# Designing a nanobody against a G39P-domain protein

The target is a replicative helicase inhibitor G39P N-terminal domain-containing protein from Bacillaceae.

Target sequence: MKYEKAFEIVDMLEELYAPKFKVTKRKLDVWIPALERMDYEKVKANVTEHALRYPYSPVISDIAAYEEEEDDFMEKVEQWKREAAAVPPEVKREFFQKFEELLRRWER

Starting nanobody, numbered sequentially along the chain: QVQLQESGGGLVQAGGSLRLSCAASEHIPGTKRLGWFRQAPGKEREFVAAIYVSSDVTYYADSVKGRFTISRDNAKRTQYLQMSSLKPEDTAVYYCAAFPSGRTALRPEGLSYWGQGTQVTVSS

A model of the two together, with the target as the first chain:
Amino acid sequence: MKYEKAFEIVDMLEELYAPKFKVTKRKLDVWIPALERMDYEKVKANVTEHALRYPYSPVISDIAAYEEEEDDFMEKVEQWKREAAAVPPEVKREFFQKFEELLRRWER
Amino acid sequence: QVQLQESGGGLVQAGGSLRLSCAASEHIPGTKRLGWFRQAPGKEREFVAAIYVSSDVTYYADSVKGRFTISRDNAKRTQYLQMSSLKPEDTAVYYCAAFPSGRTALRPEGLSYWGQGTQVTVSS
């Protein structure tokens, strides 16, 4: 998420859990970079869910969520596509197998 | 309607300094956090600096740490961005913003106030 959205998450937590969630320099130095790597809508939902279940302030791991399902999946798909497109090894093996069969026929 | 007004932008040589100011046209009740953002042509708006009103806790983007300082003057309802050691890559339109406290569910597009922007151009 963009830093603007990361600050929204921190603001939300402060409002829900004050004074148990206190904004300090040290907390921002840890939380803002961590949130930047996360998905805003999923983290926001996790904060809401945590607030409905627990009266104590969450740690980062309680609310962390990533676009893993879509972005990670698409990264895997693109990597798999690159590996498949660079699959000369399997096509090469099949081609060489057929080529070796032709050579064997010629030697006879 | 509340307006934020930036001033202090302009043309400056690399290595130079500028001080941006941002004043609110009227009091914004419950302001929790103030900030500066910037947008270079063809790029998305990016975070520069923030300051929390009650604690004066500050936070900076990595690209400006040690060069920029955000501050505020409660009596004047004004925030400042002191920019030092300016680089050509700092060239952008700079926006100030104010973020009042409030229930997030009551702010679907965000209850936030933004200035119109001031151009900062850093020449080599």

All structures and binding effects here are computed, not measured.

## CDR1 and CDR2 at the target's helices

Trial 1. What does Arg33Ser/Thr58Val do to the starting nanobody, our initial working design?

Result: Predicted affinity decreases sharply, and no reliable binding pose emerges. Arg33, in CDR1, lies against the target's Phe7 and forms a salt bridge with its Asp11, whereas Thr58, in CDR2, only grazes the target's Lys25. Serine has neither arginine's reach nor its charge, making position 33 the likelier cause.

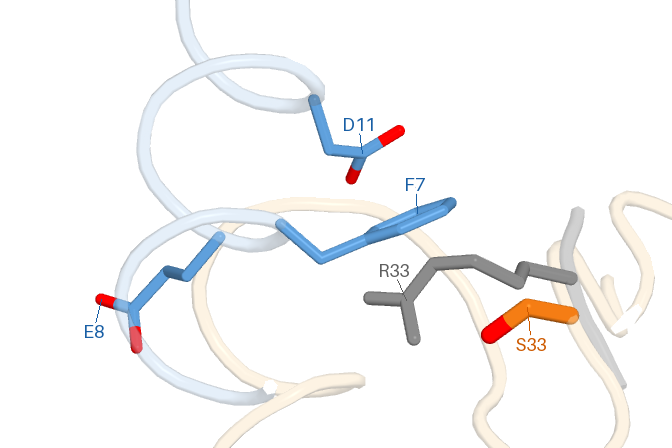
Arg33Ser with the target's Phe7, Glu8 and Asp11, showing the old side chain in gray, the new one in orange and target residues in blue. These views use one predicted model apiece and draw its polar contacts as dashes; the description keeps to bonds found in a majority of the models.

Trial 2. How does the nanobody respond to Lys32Ala/Tyr52Lys?

Result: There is a large decrease in predicted affinity, with no dependable pose. Lys32, in CDR1, pairs with the target's Glu14. Tyr52, in CDR2, rests on the target's Phe7, Val23 and Leu28 and hydrogen-bonds to Asp11. The mutations remove one charge pair and put a charge beside a hydrophobic patch, and either could be costly.

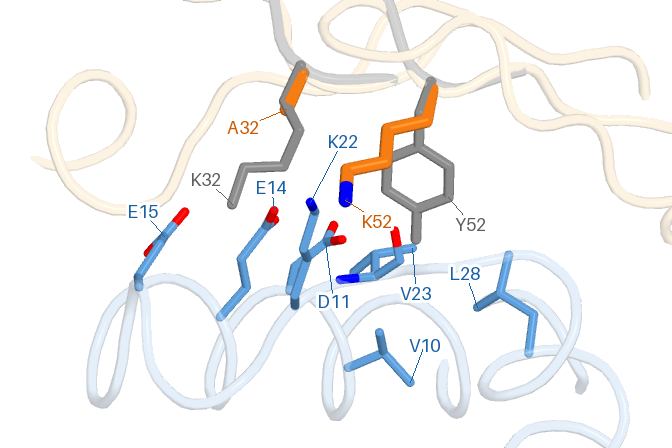
Lys32Ala/Tyr52Lys with target residues including Asp11, Glu14, Val23 and Leu28.

Trial 3. What follows from Arg33Thr/Ser101Gln?

Result: Predicted affinity decreases steeply, and the model cannot place the nanobody with confidence. Ser101, in CDR3, has only a glancing contact with the target's Glu15. Threonine, like serine, cannot replace Arg33's salt bridge to the target's Asp11, which again suggests that position 33 needs length and positive charge.

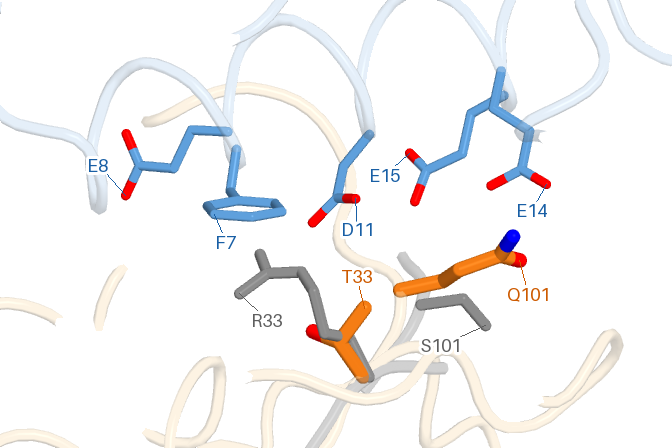
Arg33Thr/Ser101Gln with target residues including Phe7, Asp11 and Glu15.

Trial 4. What is the effect of Lys32Asn/Tyr59Leu?

Result: Predicted affinity decreases greatly, leaving no trustworthy pose. Tyr59, in CDR2, covers the target's Tyr3, Phe7, Leu28 and Ile32. Leucine is hydrophobic too, but may lack the broad, flat face to span them. Asparagine also gives up the salt bridge to the target's Glu14, so the two effects cannot be separated.

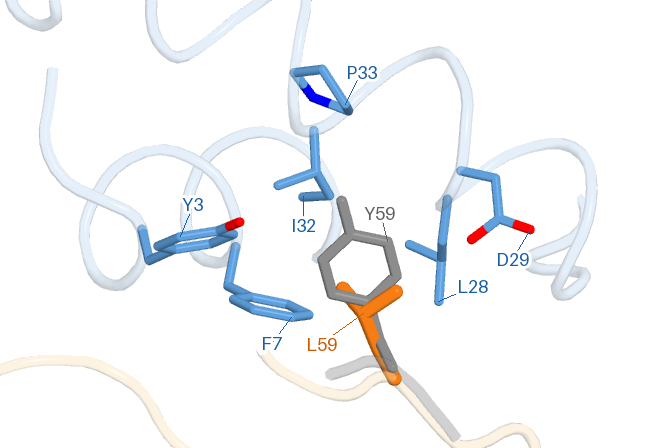
Tyr59Leu with target residues including Tyr3, Phe7, Leu28 and Ile32.

Trial 5. How does Arg33Gly/Ala50Ser/Tyr59Gln fare?

Result: A steep decrease in predicted affinity comes with an unresolved pose. All three original residues, including Ala50 in CDR2, touch the target's Phe7. Glycine removes a side chain altogether, while serine and glutamine offer polar groups to that ring. Together they probably strip away much of its nonpolar cover.

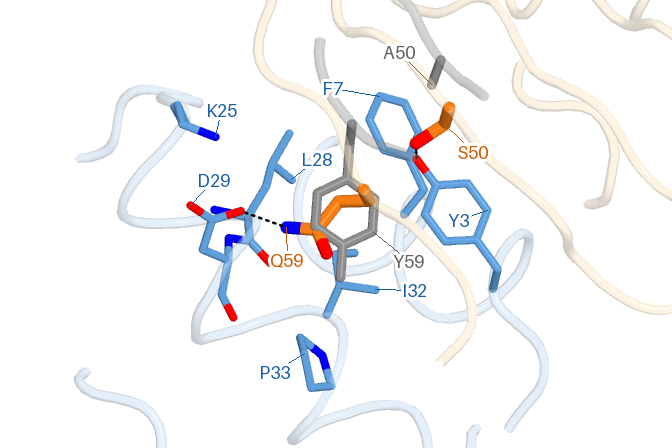
Ala50Ser/Tyr59Gln with target residues including Tyr3, Phe7, Leu28 and Ile32.

Trial 6. What happens with Ala50Thr/Thr58Ala?

Result: Predicted affinity stays about the same, so the working design is unchanged. Thr50 sits against the target's Phe7 as alanine does, suggesting room for a slightly larger side chain. Ala58 loses the faint touch on the target's Lys25, and Tyr59 loses contact with the target's Tyr3, at little apparent cost.

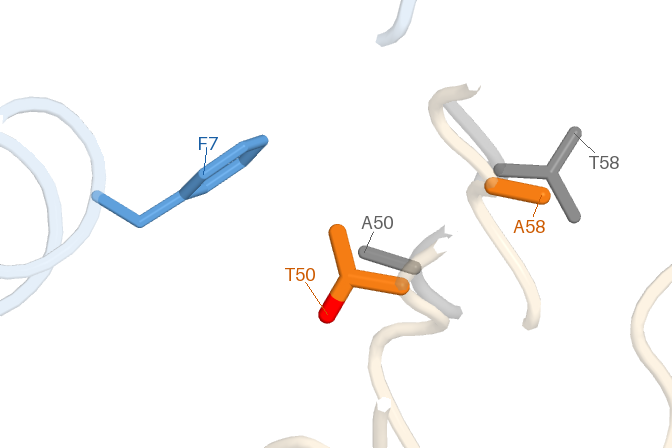
Ala50Thr/Thr58Ala with the target's Phe7.

Trial 7. Where does Arg33Lys/Thr58Ser take the design?

Result: Predicted affinity decreases, and the mutations are dropped. Lys33 keeps the salt bridge to the target's Asp11 but leaves Phe7, and Ser58 makes no lasting contact. The pose shifts: framework Phe47 trades the target's Tyr3 and Phe7 for Glu4, and framework Glu44 loses its salt bridge to the target's Lys2. New contacts from Tyr52 and Ser55 evidently do not compensate. Arginine's flat guanidinium group may help seat the nanobody here.

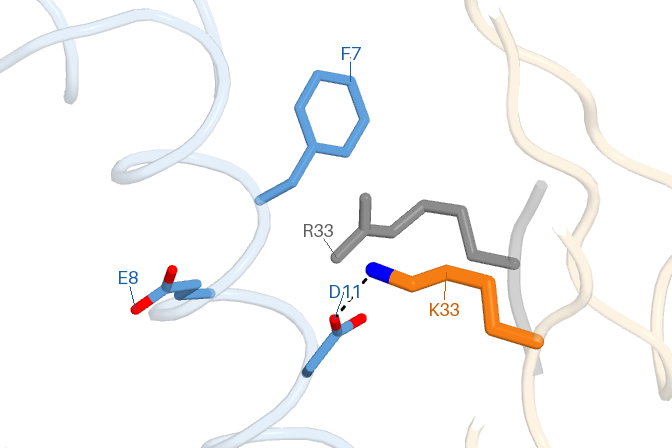
Arg33Lys with the target's Phe7, Glu8 and Asp11.

## The acidic patch and the neighboring hydrophobic surface

Trial 8. What does Gly102Asp/Thr104Ile, in CDR3, do?

Result: Predicted affinity is essentially unchanged, and neither mutation is kept. Both original residues merely brush the target. Asp102 now makes a backbone hydrogen bond to the target's Glu15, and Ile104 leans on its Met12 and Glu15. Lys32 gains contacts too, but Tyr52 loses its hydrogen bond to the target's Asp11. That loss, or the added negative charge near Glu15, may offset the gains.

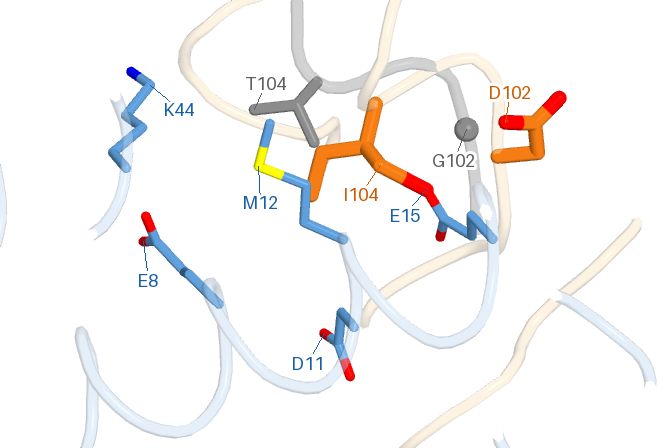
Gly102Asp/Thr104Ile with target residues including Asp11, Met12 and Glu15.

Trial 9. How does the interface respond to Tyr52Ser/Tyr59Leu?

Result: Predicted affinity decreases drastically, and no convincing pose is found. The two tyrosines share the target's Phe7 and Leu28, with Tyr52 extending to Val23 and Tyr59 to Tyr3 and Ile32. Replacing both rings with smaller side chains probably leaves this surface poorly covered.

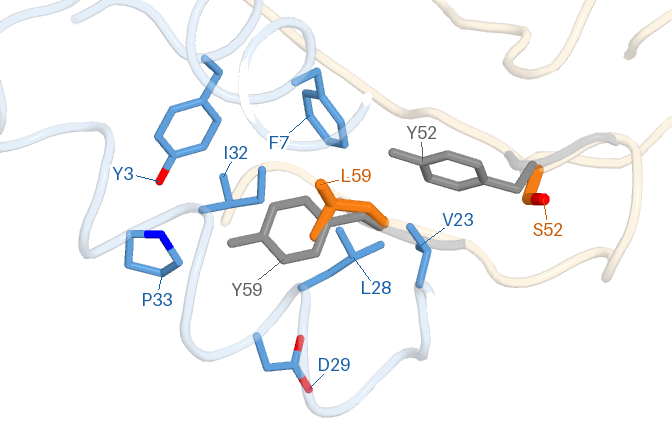
Tyr52Ser/Tyr59Leu with target residues including Phe7, Val23, Leu28 and Ile32.

Trial 10. What comes of Lys32Arg/Gly102Ala/Arg103Lys?

Result: Predicted affinity increases, and this variant becomes the working design. Where Lys32 pairs only with the target's Glu14, Arg32 forms salt bridges with Glu14 and Glu15 and lies against both, as well as Asp11. Guanidinium can engage several carboxylates at once, which suits this acidic patch. In CDR3, Ala102 and Lys103 turn marginal touches on Glu15 into close contacts, and Lys103 adds a backbone hydrogen bond to it. Any of the three may contribute.

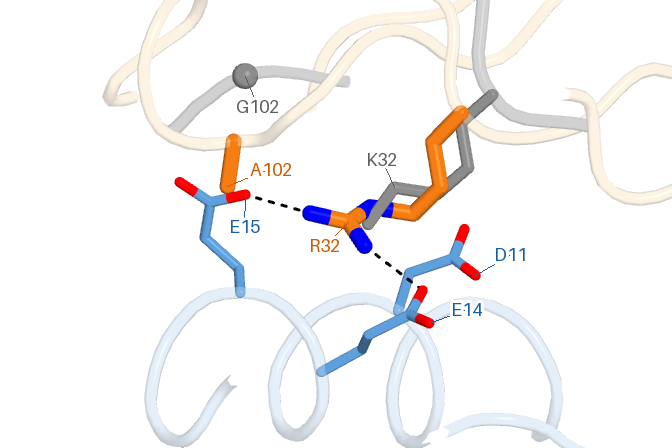
Lys32Arg/Gly102Ala with the target's Asp11, Glu14 and Glu15.

Trial 11. What does Arg33Lys/Ser55Asn/Tyr59Phe do to this working design?

Result: Predicted affinity holds roughly level, so the mutations are not carried forward. The pose shifts, and Lys33 again keeps its salt bridge to the target's Asp11 while leaving Phe7. Asn55, in CDR2, hydrogen-bonds to the backbone of the target's Val23, where serine has no steady contact. Phe59 retains the target's Tyr3, Phe7 and Ile32 but not Leu28, suggesting that the ring matters more than the hydroxyl. Asn55's bond and a new salt bridge from Arg32 to Asp11 may explain why lysine is tolerated this time.

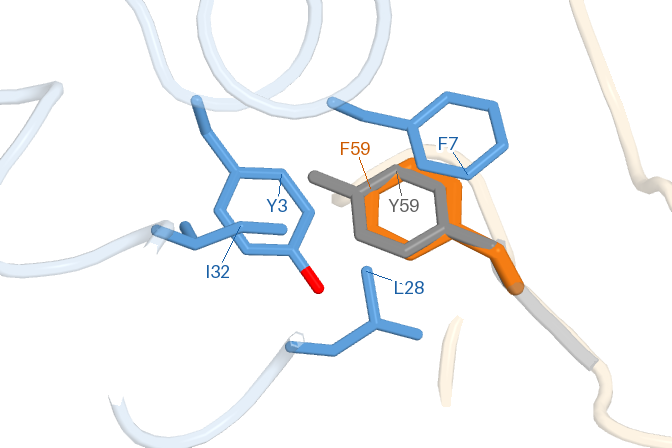
Tyr59Phe with the target's Tyr3, Phe7, Leu28 and Ile32.

Trial 12. What is the outcome of Tyr52Ala/Tyr59Phe?

Result: Predicted affinity decreases sharply, and the pose becomes uncertain. Because Phe59 is tolerated in trial 11, albeit with different partners, Tyr52Ala is the likelier cause. A methyl group can neither span the target's Phe7, Val23 and Leu28 nor hydrogen-bond to its Asp11.

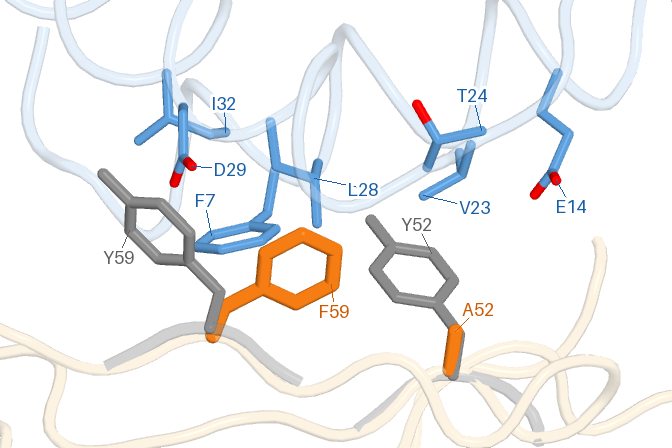
Tyr52Ala/Tyr59Phe with target residues including Phe7, Val23, Leu28 and Ile32.

## CDR2 around the target's Lys25 and Leu28

Trial 13. How does Thr58Trp/Pro100Leu fare?

Result: The pair increases predicted affinity and joins the working design. Trp58 lies against the target's Lys25, which threonine hardly reaches, and a broad indole ring is a good partner for lysine's long hydrocarbon stem. Position 100, in CDR3, has no steady target contact as either proline or leucine. Trp58 offers the visible explanation, though Leu100 could act through the loop's shape.

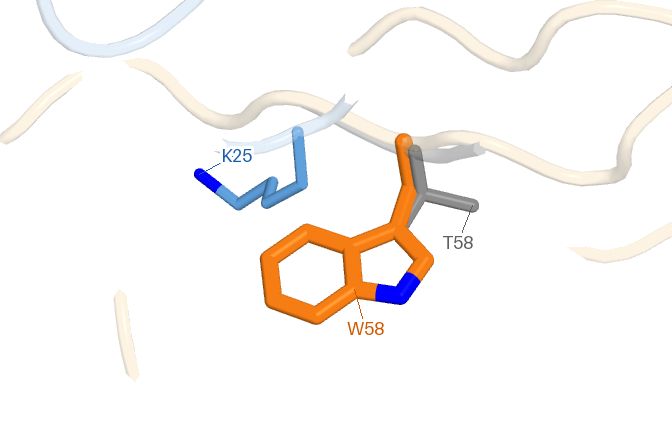
Thr58Trp with the target's Lys25.

Trial 14. What follows from Tyr52Lys/Tyr59Asn?

Result: Predicted affinity decreases greatly, and the nanobody adopts a different pose. Lys52 forms a salt bridge with the target's Glu14, and Asn59 just skims its Val23. Gone are both tyrosines' contacts with the target's Phe7 and Leu28. One new charge pair appears to be a poor exchange for that aromatic packing.

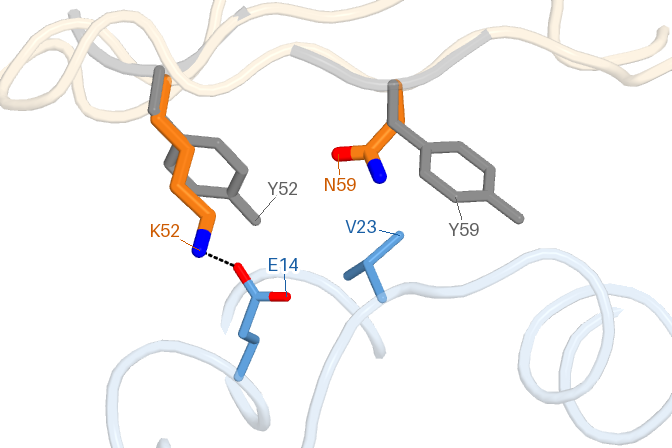
Tyr52Lys/Tyr59Asn with the target's Glu14 and Val23.

Trial 15. What happens with Arg33Trp/Trp58Tyr/Tyr59Ile?

Result: The decrease in predicted affinity is large, and no reliable pose remains. Trp33 is bulky but cannot form a salt bridge with the target's Asp11. Ile59 puts a branched side chain where a ring covers the target's Tyr3, Phe7, Leu28 and Ile32. Either could account for the result, so little can be inferred about Tyr58 beside the target's Lys25.

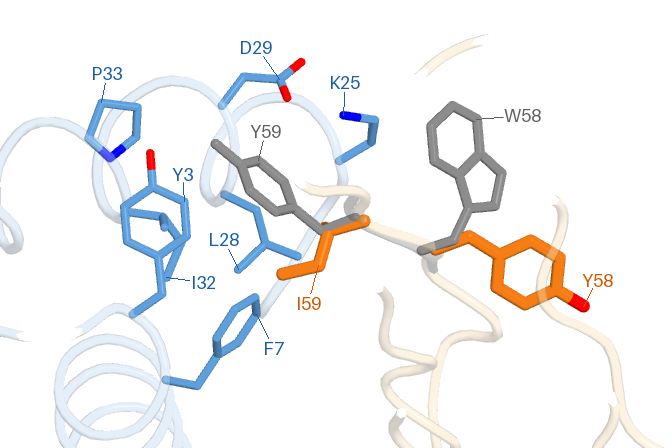
Trp58Tyr/Tyr59Ile with target residues including Phe7, Lys25, Leu28 and Ile32.

## The interface rim and CDR3

Trial 16. What is the effect of Asp56Gly/Ser101Asn?

Result: Predicted affinity increases, and both mutations enter the working design. Position 56, in CDR2, makes no steady target contact before or after, and Asn101 only grazes the target's Glu15, as serine does. The nanobody's Lys103 does gain a contact with the target's Leu102. The mutated residues' own contacts do not explain the gain, which may come from altered loop conformations.

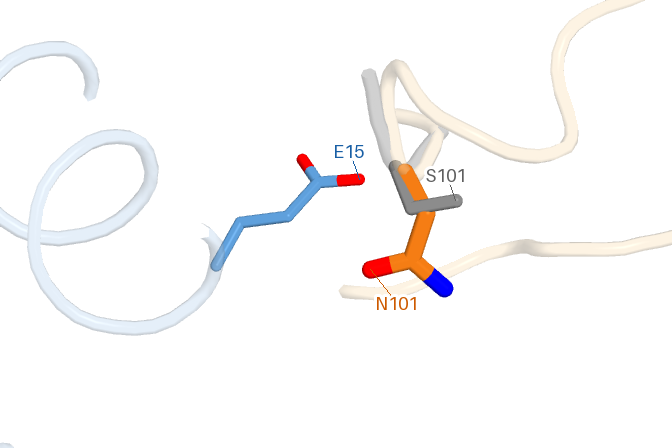
Ser101Asn with the target's Glu15.

Trial 17. How does the design respond to Ala102Asn/Lys103Val?

Result: Predicted affinity decreases steeply, and the pair is discarded. In the working design, Ala102 and Lys103 both make backbone hydrogen bonds to the target's Glu15 and Arg105. Ala102 also rests on the target's Trp106, and Lys103 on its Leu102. After mutation, Asn102 merely brushes the target's Glu8, Asp11 and Glu15, and Val103 contacts only Glu15. The new side chains probably reshape the loop, costing it those bonds and its hold on the target's C-terminal helix.

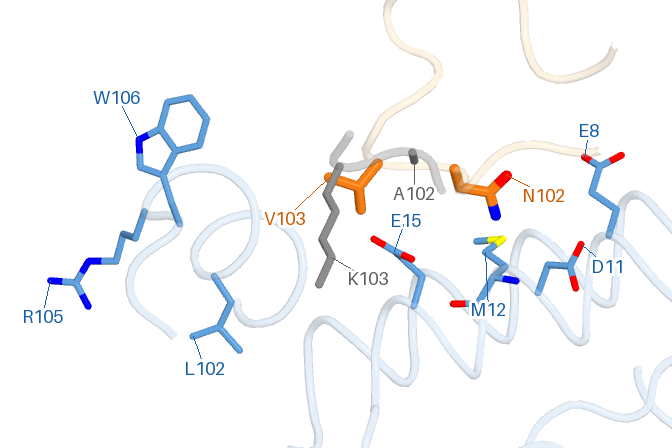
Ala102Asn/Lys103Val with target residues including Glu15, Leu102, Arg105 and Trp106.

## What this target wants from a binder

The best design is the one from trial 16, carrying Lys32Arg/Asp56Gly/Thr58Trp/Pro100Leu/Ser101Asn/Gly102Ala/Arg103Lys. Its predicted affinity is far above the starting nanobody's, and its interface is modelled with confidence.

Final sequence: QVQLQESGGGLVQAGGSLRLSCAASEHIPGTRRLGWFRQAPGKEREFVAAIYVSSGVWYYADSVKGRFTISRDNAKRTQYLQMSSLKPEDTAVYYCAAFLNAKTALRPEGLSYWGQGTQVTVSS

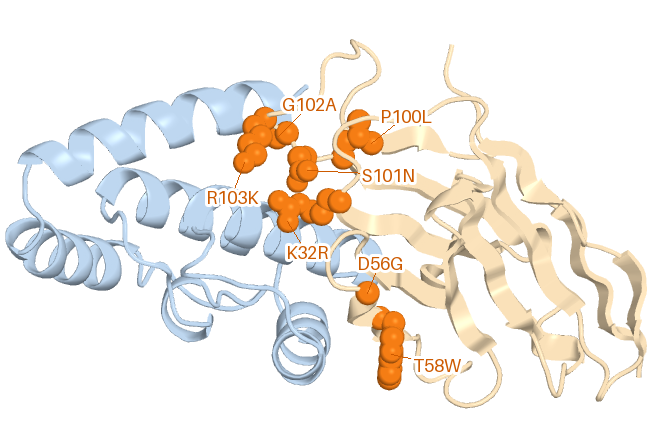
The whole final complex, with the target in pale blue, the nanobody in pale orange and side chains that differ from the start as orange spheres.

The predictions favor aromatic cover for the target's hydrophobic surface around Phe7 and Leu28. Tyr52 supplies a ring plus a hydrogen bond to the target's Asp11, while position 59 appears to accept tyrosine or phenylalanine. Nearby, position 50 accommodates alanine or threonine, and tryptophan at 58 suits the target's Lys25.

For the target's acidic Asp11, Glu14 and Glu15, they favor long, positive side chains at 32 and 33, preferably arginine. In CDR3 they favor Ala102 and Lys103, which engage Glu15 and the C-terminal helix. The framework takes part as well: Phe47 meets the target's Tyr3 and Phe7, while Glu44 and Arg45 pair with its Lys2 and Glu4.

The predictions argue against uncharged residues at 32 or 33, nonaromatic residues at 52 or 59, and asparagine at 102 combined with valine at 103. Every trial changes several residues together, so these preferences are inferred from combinations and remain untested one by one.